# Reading a nanobody interface with ribosomal protein bS6

The target is bS6, a protein of the small ribosomal subunit, from Sediminispirochaeta. The binder is a 114-residue nanobody, numbered sequentially along its chain rather than by an antibody scheme.

Target sequence: MRTYELTTIFKMSDEEFSKGKEFVSAELEKAGATIKSQEDKGIREFAYPIKKEKRGRYLYLETELNPAKVIDLERAFLLSDSVLKFLFVKKES

Starting nanobody: DVQLQESGGGLVQAGGSLRLSCAASGSISIFDFMGWWRQAPGKEREFVARIFSDGGTDLADSVKGRFTISIDSAENTLALQMNRLKPEDTAVYYCFAFDNASYWGQGTQVTVSS

Co-folded model of the target and the binder:
């Protein structure tokens, strides 16, 4: 188990944000991860539009998870319509 | 295929200051955010600071009030001003940029002596 910073970016509407948060939480739970904290970083403009979206809503998470599960989570997030962008960065143990 | 190159690292006494720069081979205006991570010997990489394209910043608690992150659009560079340096700030500092893909620099060594 290692601690990761996970940045997730969703579509702006309250509906899409809630749907995306539920999806990310479910996938993390399925991978056996522990969410240590999460922070809504708010809506920010993209440098370039993504799938017609000019802005996204950022959710920052600190999570403990097995490093072997990161690839599976990344694959799930890439296939999702709910997650516009994401980034895992391993923190110090 | 953006390339990032850090500079400005070195040896400095505790309490001193150092300014890191990160040059990009392409326009930095394409990134959603840029930032700095660091890795000390025997430790995993940790977040230091990031700056978003809208000018917002985020800093680790351990460096708040001591470090300032900024972008110089005219020079096409990211900077990290590090003040009141402590021995625990000793690490390799990596420049990072994100536009859906992740780009990491090669790192620059910062050593803070007591």
């Amino acid at each position: 188990m290692r601690t990761y910073e996970l940045t997730t970016i969703f579509k702006m509407s309250d509906e899409e944000f809630s749907k995306g948060k539920e999806f990310v939480s479910a996938e993390l739970e399925k991978a056996g991860a522990t969410i240590k904290s999460q922070e809504d970083k708010g809506i920010r403009e993209f440098a370039y539009p993504i799938k017609k979206e000019k802005r996204g809503r950022y959710l920052y998470l600190e999570t403990e998870l097995n490093p072997a599960k990161v690839i599976d989570l990344e694959r799930a997030f890439l296939l999702s319509d709910s997650v516009l962008k994401f980034l895992f960065v391993k923190k110090e143990s | 295929d953006v390339q990032l190159q850090e500079s400005g690292g070195g040896l400095v006494q505790a309490g001193g200051s150092l300014r890191l720069s990160c040059a990009a081979s392409g326009s930095i205006s394409i990134f959603d955010f840029m930032g700095w991570w660091r890795q000390a010997p025997g430790k995993e990489r940790e977040f230091v600071a990031r700056i978003f394209s809208d000018g917002g910043t985020d800093l680790a608690d351990s460096v708040k009030g001591r470090f300032t992150i900024s972008i110089d659009s005219a020079e096409n560079t990211l900077a990290l001003q590090m003040n009141r340096l402590k021995p625990e700030d000793t690490a390799v500092y990596y420049c990072f940029a994100f536009d859906n893909a992740s780009y990491w620099g090669q790192g620059t060594q910062v050593t803070v002596s007591s």

The site lies across the target's strands and neighboring loops. It combines hydrophobic and aromatic residues, including Tyr58, Tyr60, Leu87 and Val89, with charged ones such as Glu5, Lys41, Arg44 and Lys85. All structures and binding outcomes here are computed, not measured in experiments.

Each variant mutates the best design so far, initially the starting nanobody, and is compared with it.

## The binder's loops and the Leu87 patch

What happens with Phe98→Ile and Ser102→Leu, both in CDR3?

Prediction: Predicted affinity falls. Phe98 lies against target Lys85 and Leu87, while Ser102 only grazes Leu87. The variant cannot be placed reliably, so its contacts are unknown. Losing a flat ring while adding bulk nearby may spoil the fit.

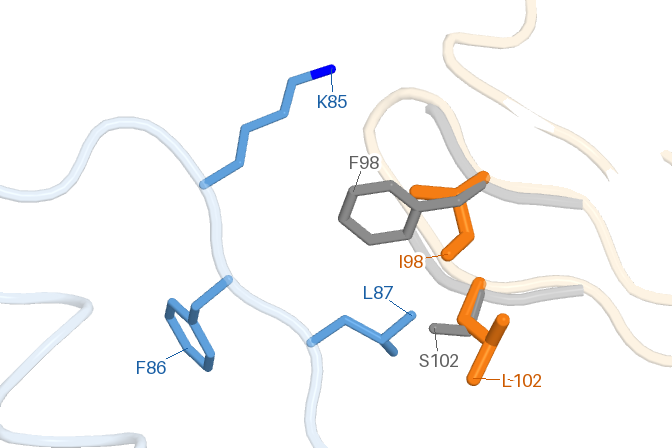
Phe98→Ile and Ser102→Leu, overlaid on the earlier pose near Lys85, Phe86 and Leu87, with old side chains gray, new ones orange and target residues blue. These views use one predicted model apiece and draw its polar contacts as dashes; the text follows the consensus of the predictions, so the two can differ.

How do Phe31→Tyr and Phe33→Tyr in CDR1 fare?

Prediction: The pair is predicted to destabilize the complex, and no dependable pose emerges. Phe31 brushes target Ala47, and Phe33 rests on target Leu87. Each mutation adds a hydroxyl, which could be costly if buried without a hydrogen-bond partner.

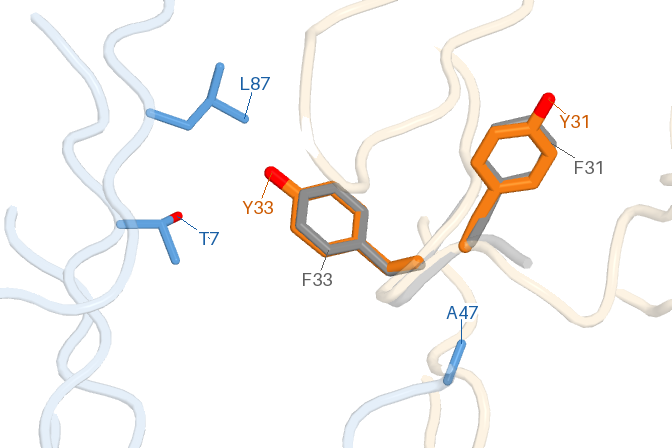
Phe31→Tyr and Phe33→Tyr on the earlier pose, with target Thr7, Ala47 and Leu87.

What about Ser29→Gly in CDR1 with Gly56→Asn in CDR2?

Prediction: Predicted affinity decreases, and the binding geometry becomes uncertain. Ser29 only skims target Ala47 and Tyr48, as Gly56 does target Arg44, so contacts explain little. Moving glycines may change the shapes the loops prefer.

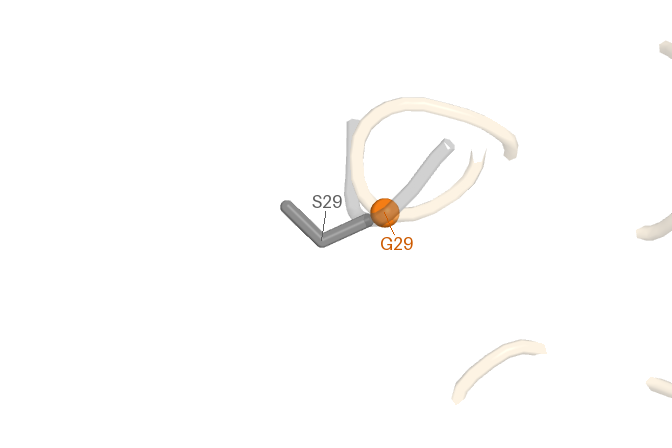
Ser29→Gly, with no target residue near enough to draw.

What follows from Phe52→Leu in CDR2 and Phe98→Arg?

Prediction: Predicted affinity falls, with no trustworthy placement. Gone are the rings that meet target Arg44 and Tyr58 (Phe52) and target Lys85 and Leu87 (Phe98). Arginine may also be repelled by that lysine.

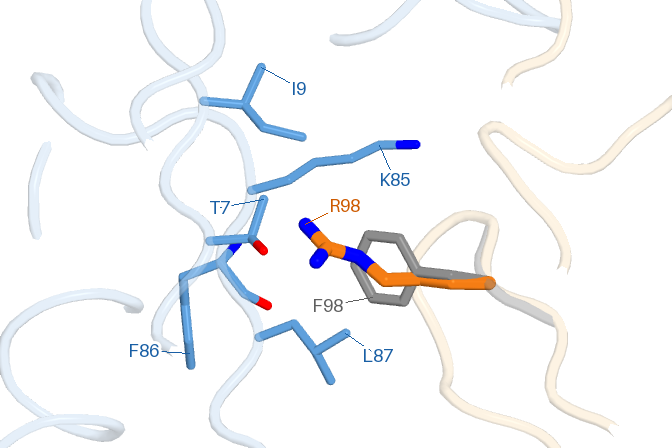
Phe98→Arg on the earlier pose, beside target Ile9, Lys85 and Leu87.

How does CDR3 respond to Phe96→Leu and Phe98→Tyr?

Prediction: These mutations are predicted to destabilize the complex. Both original rings contact target Leu87, and the variant's pose is unresolved. Leucine may cover that surface less well, or tyrosine's hydroxyl may fit poorly. The starting design still leads.

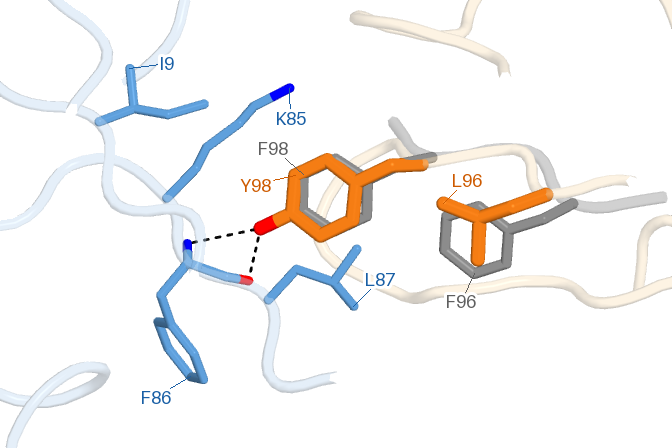
Phe96→Leu and Phe98→Tyr near target Ile9, Lys85, Phe86 and Leu87.

## The Arg44 to Tyr48 stretch and neighboring strands

What is the effect of Ile30→Arg in CDR1 and Ser53→Ala in CDR2?

Prediction: Predicted affinity rises. Ile30 sits against target Tyr48, whereas Arg30 makes only glancing contact with target Ala47 and Tyr48. Ser53 donates a hydrogen bond to the backbone of target Glu45; Ala53 instead nestles against target Ala47.

A small nonpolar contact may serve better than a hydrogen bond that competes with water, though neither mutation is tested alone. Both carry forward in the new best design so far.

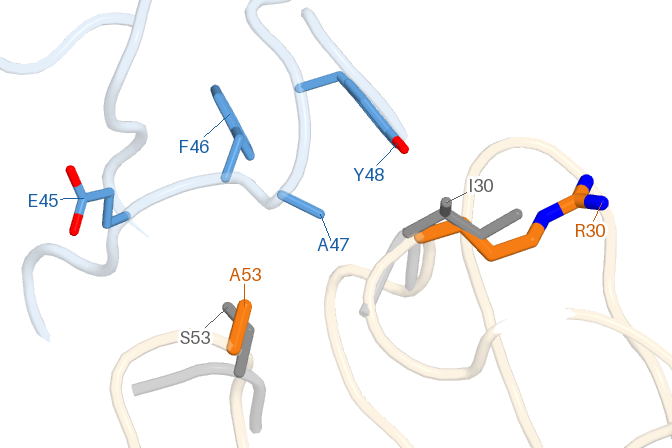
Ile30→Arg and Ser53→Ala along target Glu45, Phe46, Ala47 and Tyr48.

Where do Phe52→Tyr and Phe98→Ile lead?

Prediction: Predicted affinity drops sharply, leaving no credible pose. The ring contacting target Arg44 and Tyr58 gains a hydroxyl, while the ring over target Lys85 and Leu87 disappears. Either could disrupt the packing.

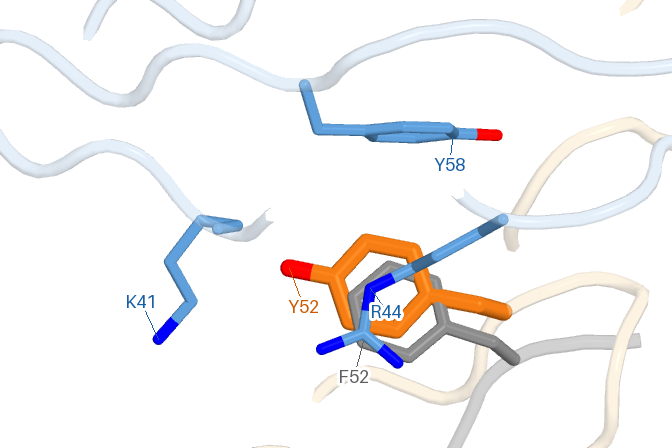
Phe52→Tyr among target Lys41, Arg44 and Tyr58.

What do Ser29→Thr and Phe98→Pro do?

Prediction: They are predicted to destabilize the complex severely, and its arrangement is unclear. Ser29 hardly meets target Ala47, so proline seems the likelier cause. It removes the ring covering target Lys85 and Leu87 and constrains the CDR3 backbone.

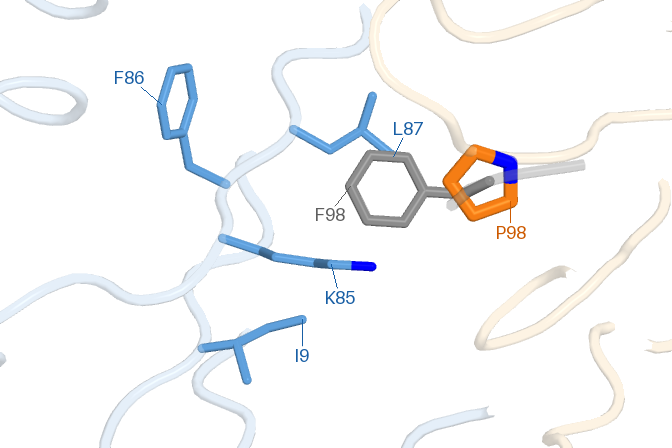
Phe98→Pro on the earlier pose, facing target Ile9, Lys85, Phe86 and Leu87.

What comes of Phe52→Trp with Phe96→Ser?

Prediction: A large decrease in predicted affinity follows, without a reliable pose. Tryptophan may crowd the space Phe52 occupies by target Arg44 and Tyr58. Small, polar serine probably cannot replace Phe96's hydrophobic contact with target Leu87.

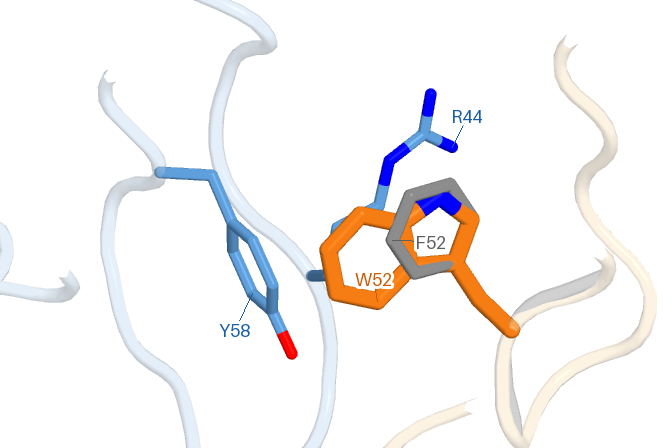
Phe52→Trp on the earlier pose, next to target Arg44 and Tyr58.

How does CDR2 take Asp54→Tyr and Gly56→Arg?

Prediction: Predicted affinity falls steeply, and the binder has no clear placement. In the best design so far, Asp54 lightly touches target Ile43, Arg44 and Glu45, and Gly56 grazes Arg44. Removing an acid and adding a base beside that arginine may cause repulsion, and both replacements are bulky.

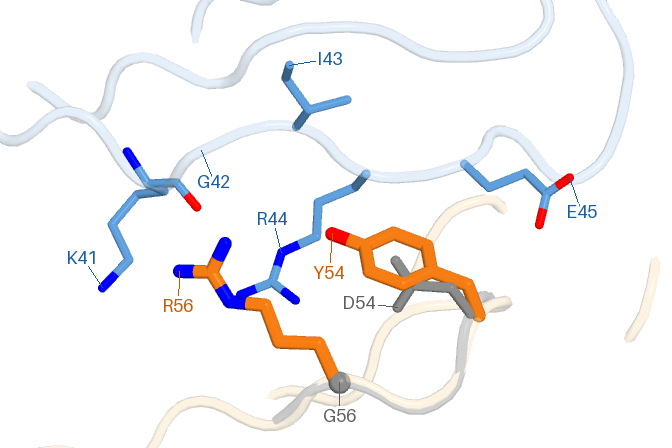
Asp54→Tyr and Gly56→Arg on the earlier pose, along target Lys41 through Glu45.

## The strand surface around Lys85, Leu87 and Tyr58

What happens with Phe98→Trp and Asn100→Asp in CDR3?

Prediction: Predicted affinity increases. Trp98 keeps the contacts with target Lys85 and Leu87 and extends to target Ile9 and Phe86. Where Asn100 merely brushes Lys85, Asp100 forms a salt bridge with it. Elsewhere, binder Asp54 regains a salt bridge with target Arg44, while binder Phe33 loses contact with target Tyr58.

Broader ring coverage and complementary charge may both help. This variant becomes the best design so far.

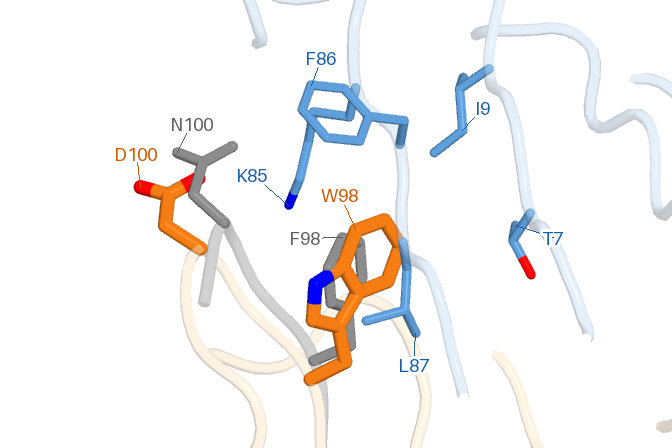
Phe98→Trp and Asn100→Asp with target Thr7, Ile9, Lys85, Phe86 and Leu87.

What about Arg50→Lys and Phe52→Trp in CDR2?

Prediction: The pair is predicted to destabilize the complex greatly, with no convincing pose. Arg50 lies against target Tyr60, and Phe52 against target Arg44 and Tyr58. Lysine keeps the charge but lacks arginine's flat end group, and tryptophan may again be too large.

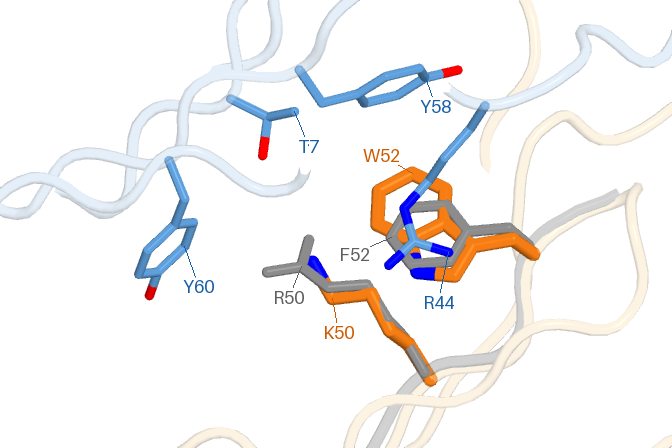
Arg50→Lys and Phe52→Trp near target Thr7, Arg44, Tyr58 and Tyr60.

How do Ser29→Arg and Phe96→Tyr compare?

Prediction: Predicted affinity decreases markedly, and the pose is indeterminate. Ser29 has only a faint contact with target Ala47, while Phe96 leans on target Leu87. A hydroxyl may be unwelcome on that nonpolar surface, though the added arginine could also contribute.

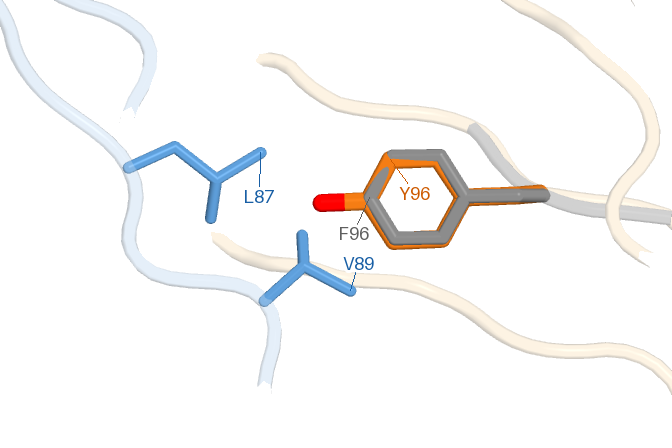
Phe96→Tyr beside target Leu87 and Val89.

What results from Phe33→Ile in CDR1 and Ser102→Ala in CDR3?

Prediction: Predicted affinity rises substantially. Position 33 trades contact with target Leu87 for contact with target Tyr58, and Ala102 settles against Leu87, which serine only grazes. Binder Asp32 gains contact with target Phe46. Binder Arg50 recovers a salt bridge with target Glu5 and hydrogen-bonds to target Tyr60.

Two polar links are lost: binder Trp37's hydrogen bond to target Glu5, and binder Asp100's salt bridge with target Lys85. Compact nonpolar side chains may let the surfaces seat better, although their separate effects are unknown. Both mutations join the best design so far.

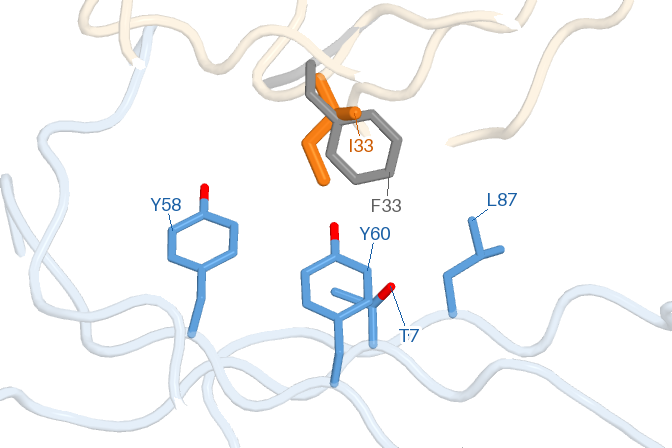
Phe33→Ile among target Thr7, Tyr58, Tyr60 and Leu87.

## CDR1 and CDR2 beside Ala47 and Arg44

What do Ile28→Val and Ser29→Asp in CDR1 change?

Prediction: Predicted affinity is essentially unchanged. Neither residue at position 28 contacts the target consistently, and Asp29 skims target Ala47 just as serine does. This edge appears to tolerate these mutations, but they are not kept.

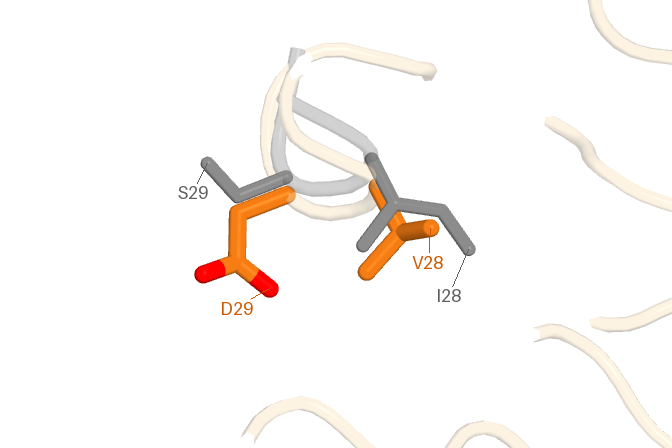
Ile28→Val and Ser29→Asp, with no target residue within drawing range.

What is the outcome of Asp32→Gly and Gly56→Ser?

Prediction: They are predicted to destabilize the complex strongly, and no reliable pose remains. Asp32 touches target Phe46, hydrogen-bonds to the backbone of target Ala47 and forms a salt bridge with target Lys85. Glycine has no side chain for these roles. Replacing Gly56, at the fringe of target Arg44, may add to the loss.

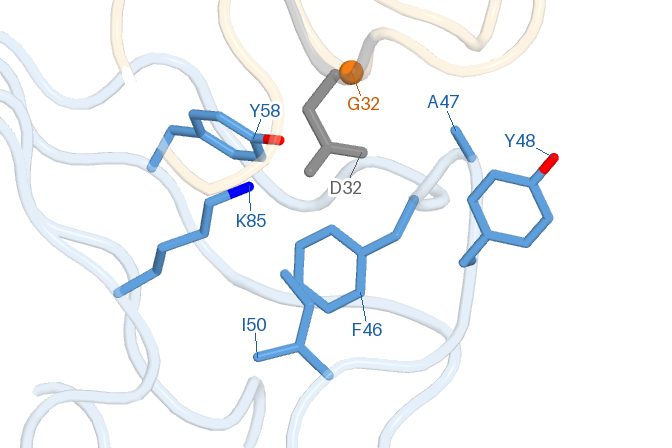
Asp32→Gly on the earlier pose, with target Phe46, Ala47, Tyr48 and Lys85.

How do Phe52→Trp and Gly56→Met fare together?

Prediction: Predicted affinity falls a long way, with the binder's position uncertain. Phe52 now fits against target Arg44, Tyr58 and Tyr60, perhaps leaving no room for a larger ring. Gly56 scarcely contacts Arg44, so any cost there may come from loop shape.

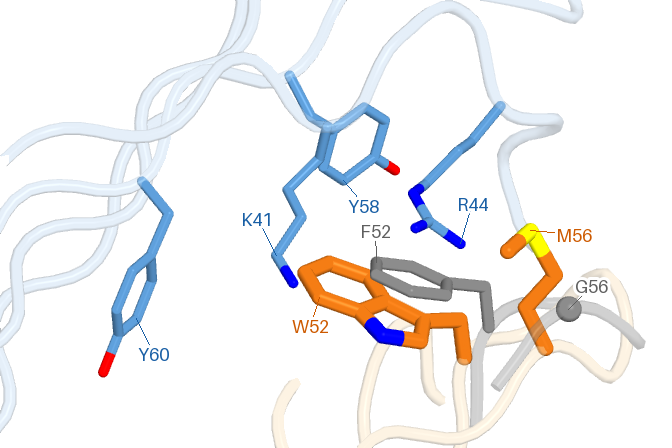
Phe52→Trp and Gly56→Met near target Lys41, Arg44, Tyr58 and Tyr60.

## The complete interface

The best design overall carries Ile30→Arg, Phe33→Ile, Ser53→Ala, Phe98→Trp, Asn100→Asp and Ser102→Ala. Its predicted affinity is far above the starting nanobody's, and its interface is modelled with confidence.

Final nanobody: DVQLQESGGGLVQAGGSLRLSCAASGSISRFDIMGWWRQAPGKEREFVARIFADGGTDLADSVKGRFTISIDSAENTLALQMNRLKPEDTAVYYCFAWDDAAYWGQGTQVTVSS

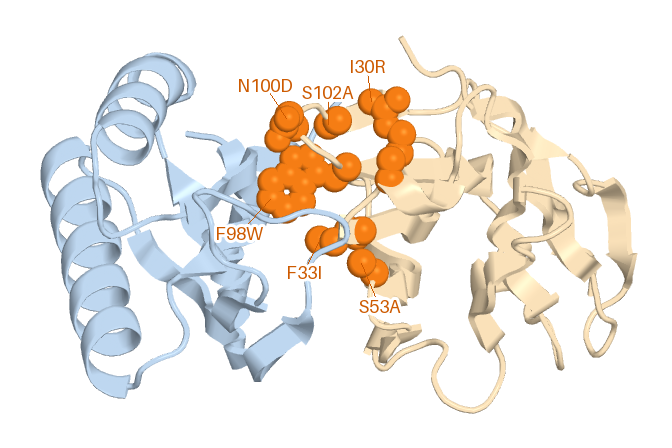
The final complex, with the target pale blue, the binder pale orange and side chains that differ from the start as orange spheres.

What does this target want from a binder?

The predictions favor nonpolar coverage of target Leu87 by binder Phe96, Trp98 and Ala102, with the broad Trp98 ring also reaching target Thr7, Ile9, Lys85 and Phe86. Binder Ile33 and Phe52 meet target Tyr58, and small Ala53 suits target Ala47. In the framework, binder Trp37 and Trp104 cover target Val89, while binder Arg45 hydrogen-bonds to the backbone of target Lys90 and Lys91.

Around this packing, the predictions favor complementary charges. Binder Asp32, Asp54 and Asp58 pair with target Lys85, Arg44 and Lys41, respectively, and binder Arg50 pairs with target Glu5. The Asp100 salt bridge appears dispensable, since the best design lacks it.

Predicted affinity falls in every variant that replaces binder Phe52, Phe96 or Gly56, or puts isoleucine, arginine, tyrosine or proline at position 98. It also falls in the variants that replace Asp32, Arg50 or Asp54, or introduce Tyr33 or Leu102. Because all mutations come in pairs, these are cautions rather than isolated effects. Overall, the predictions favor a broad ring at 98, phenylalanines at 52 and 96, and compact nonpolar side chains at 33, 53 and 102.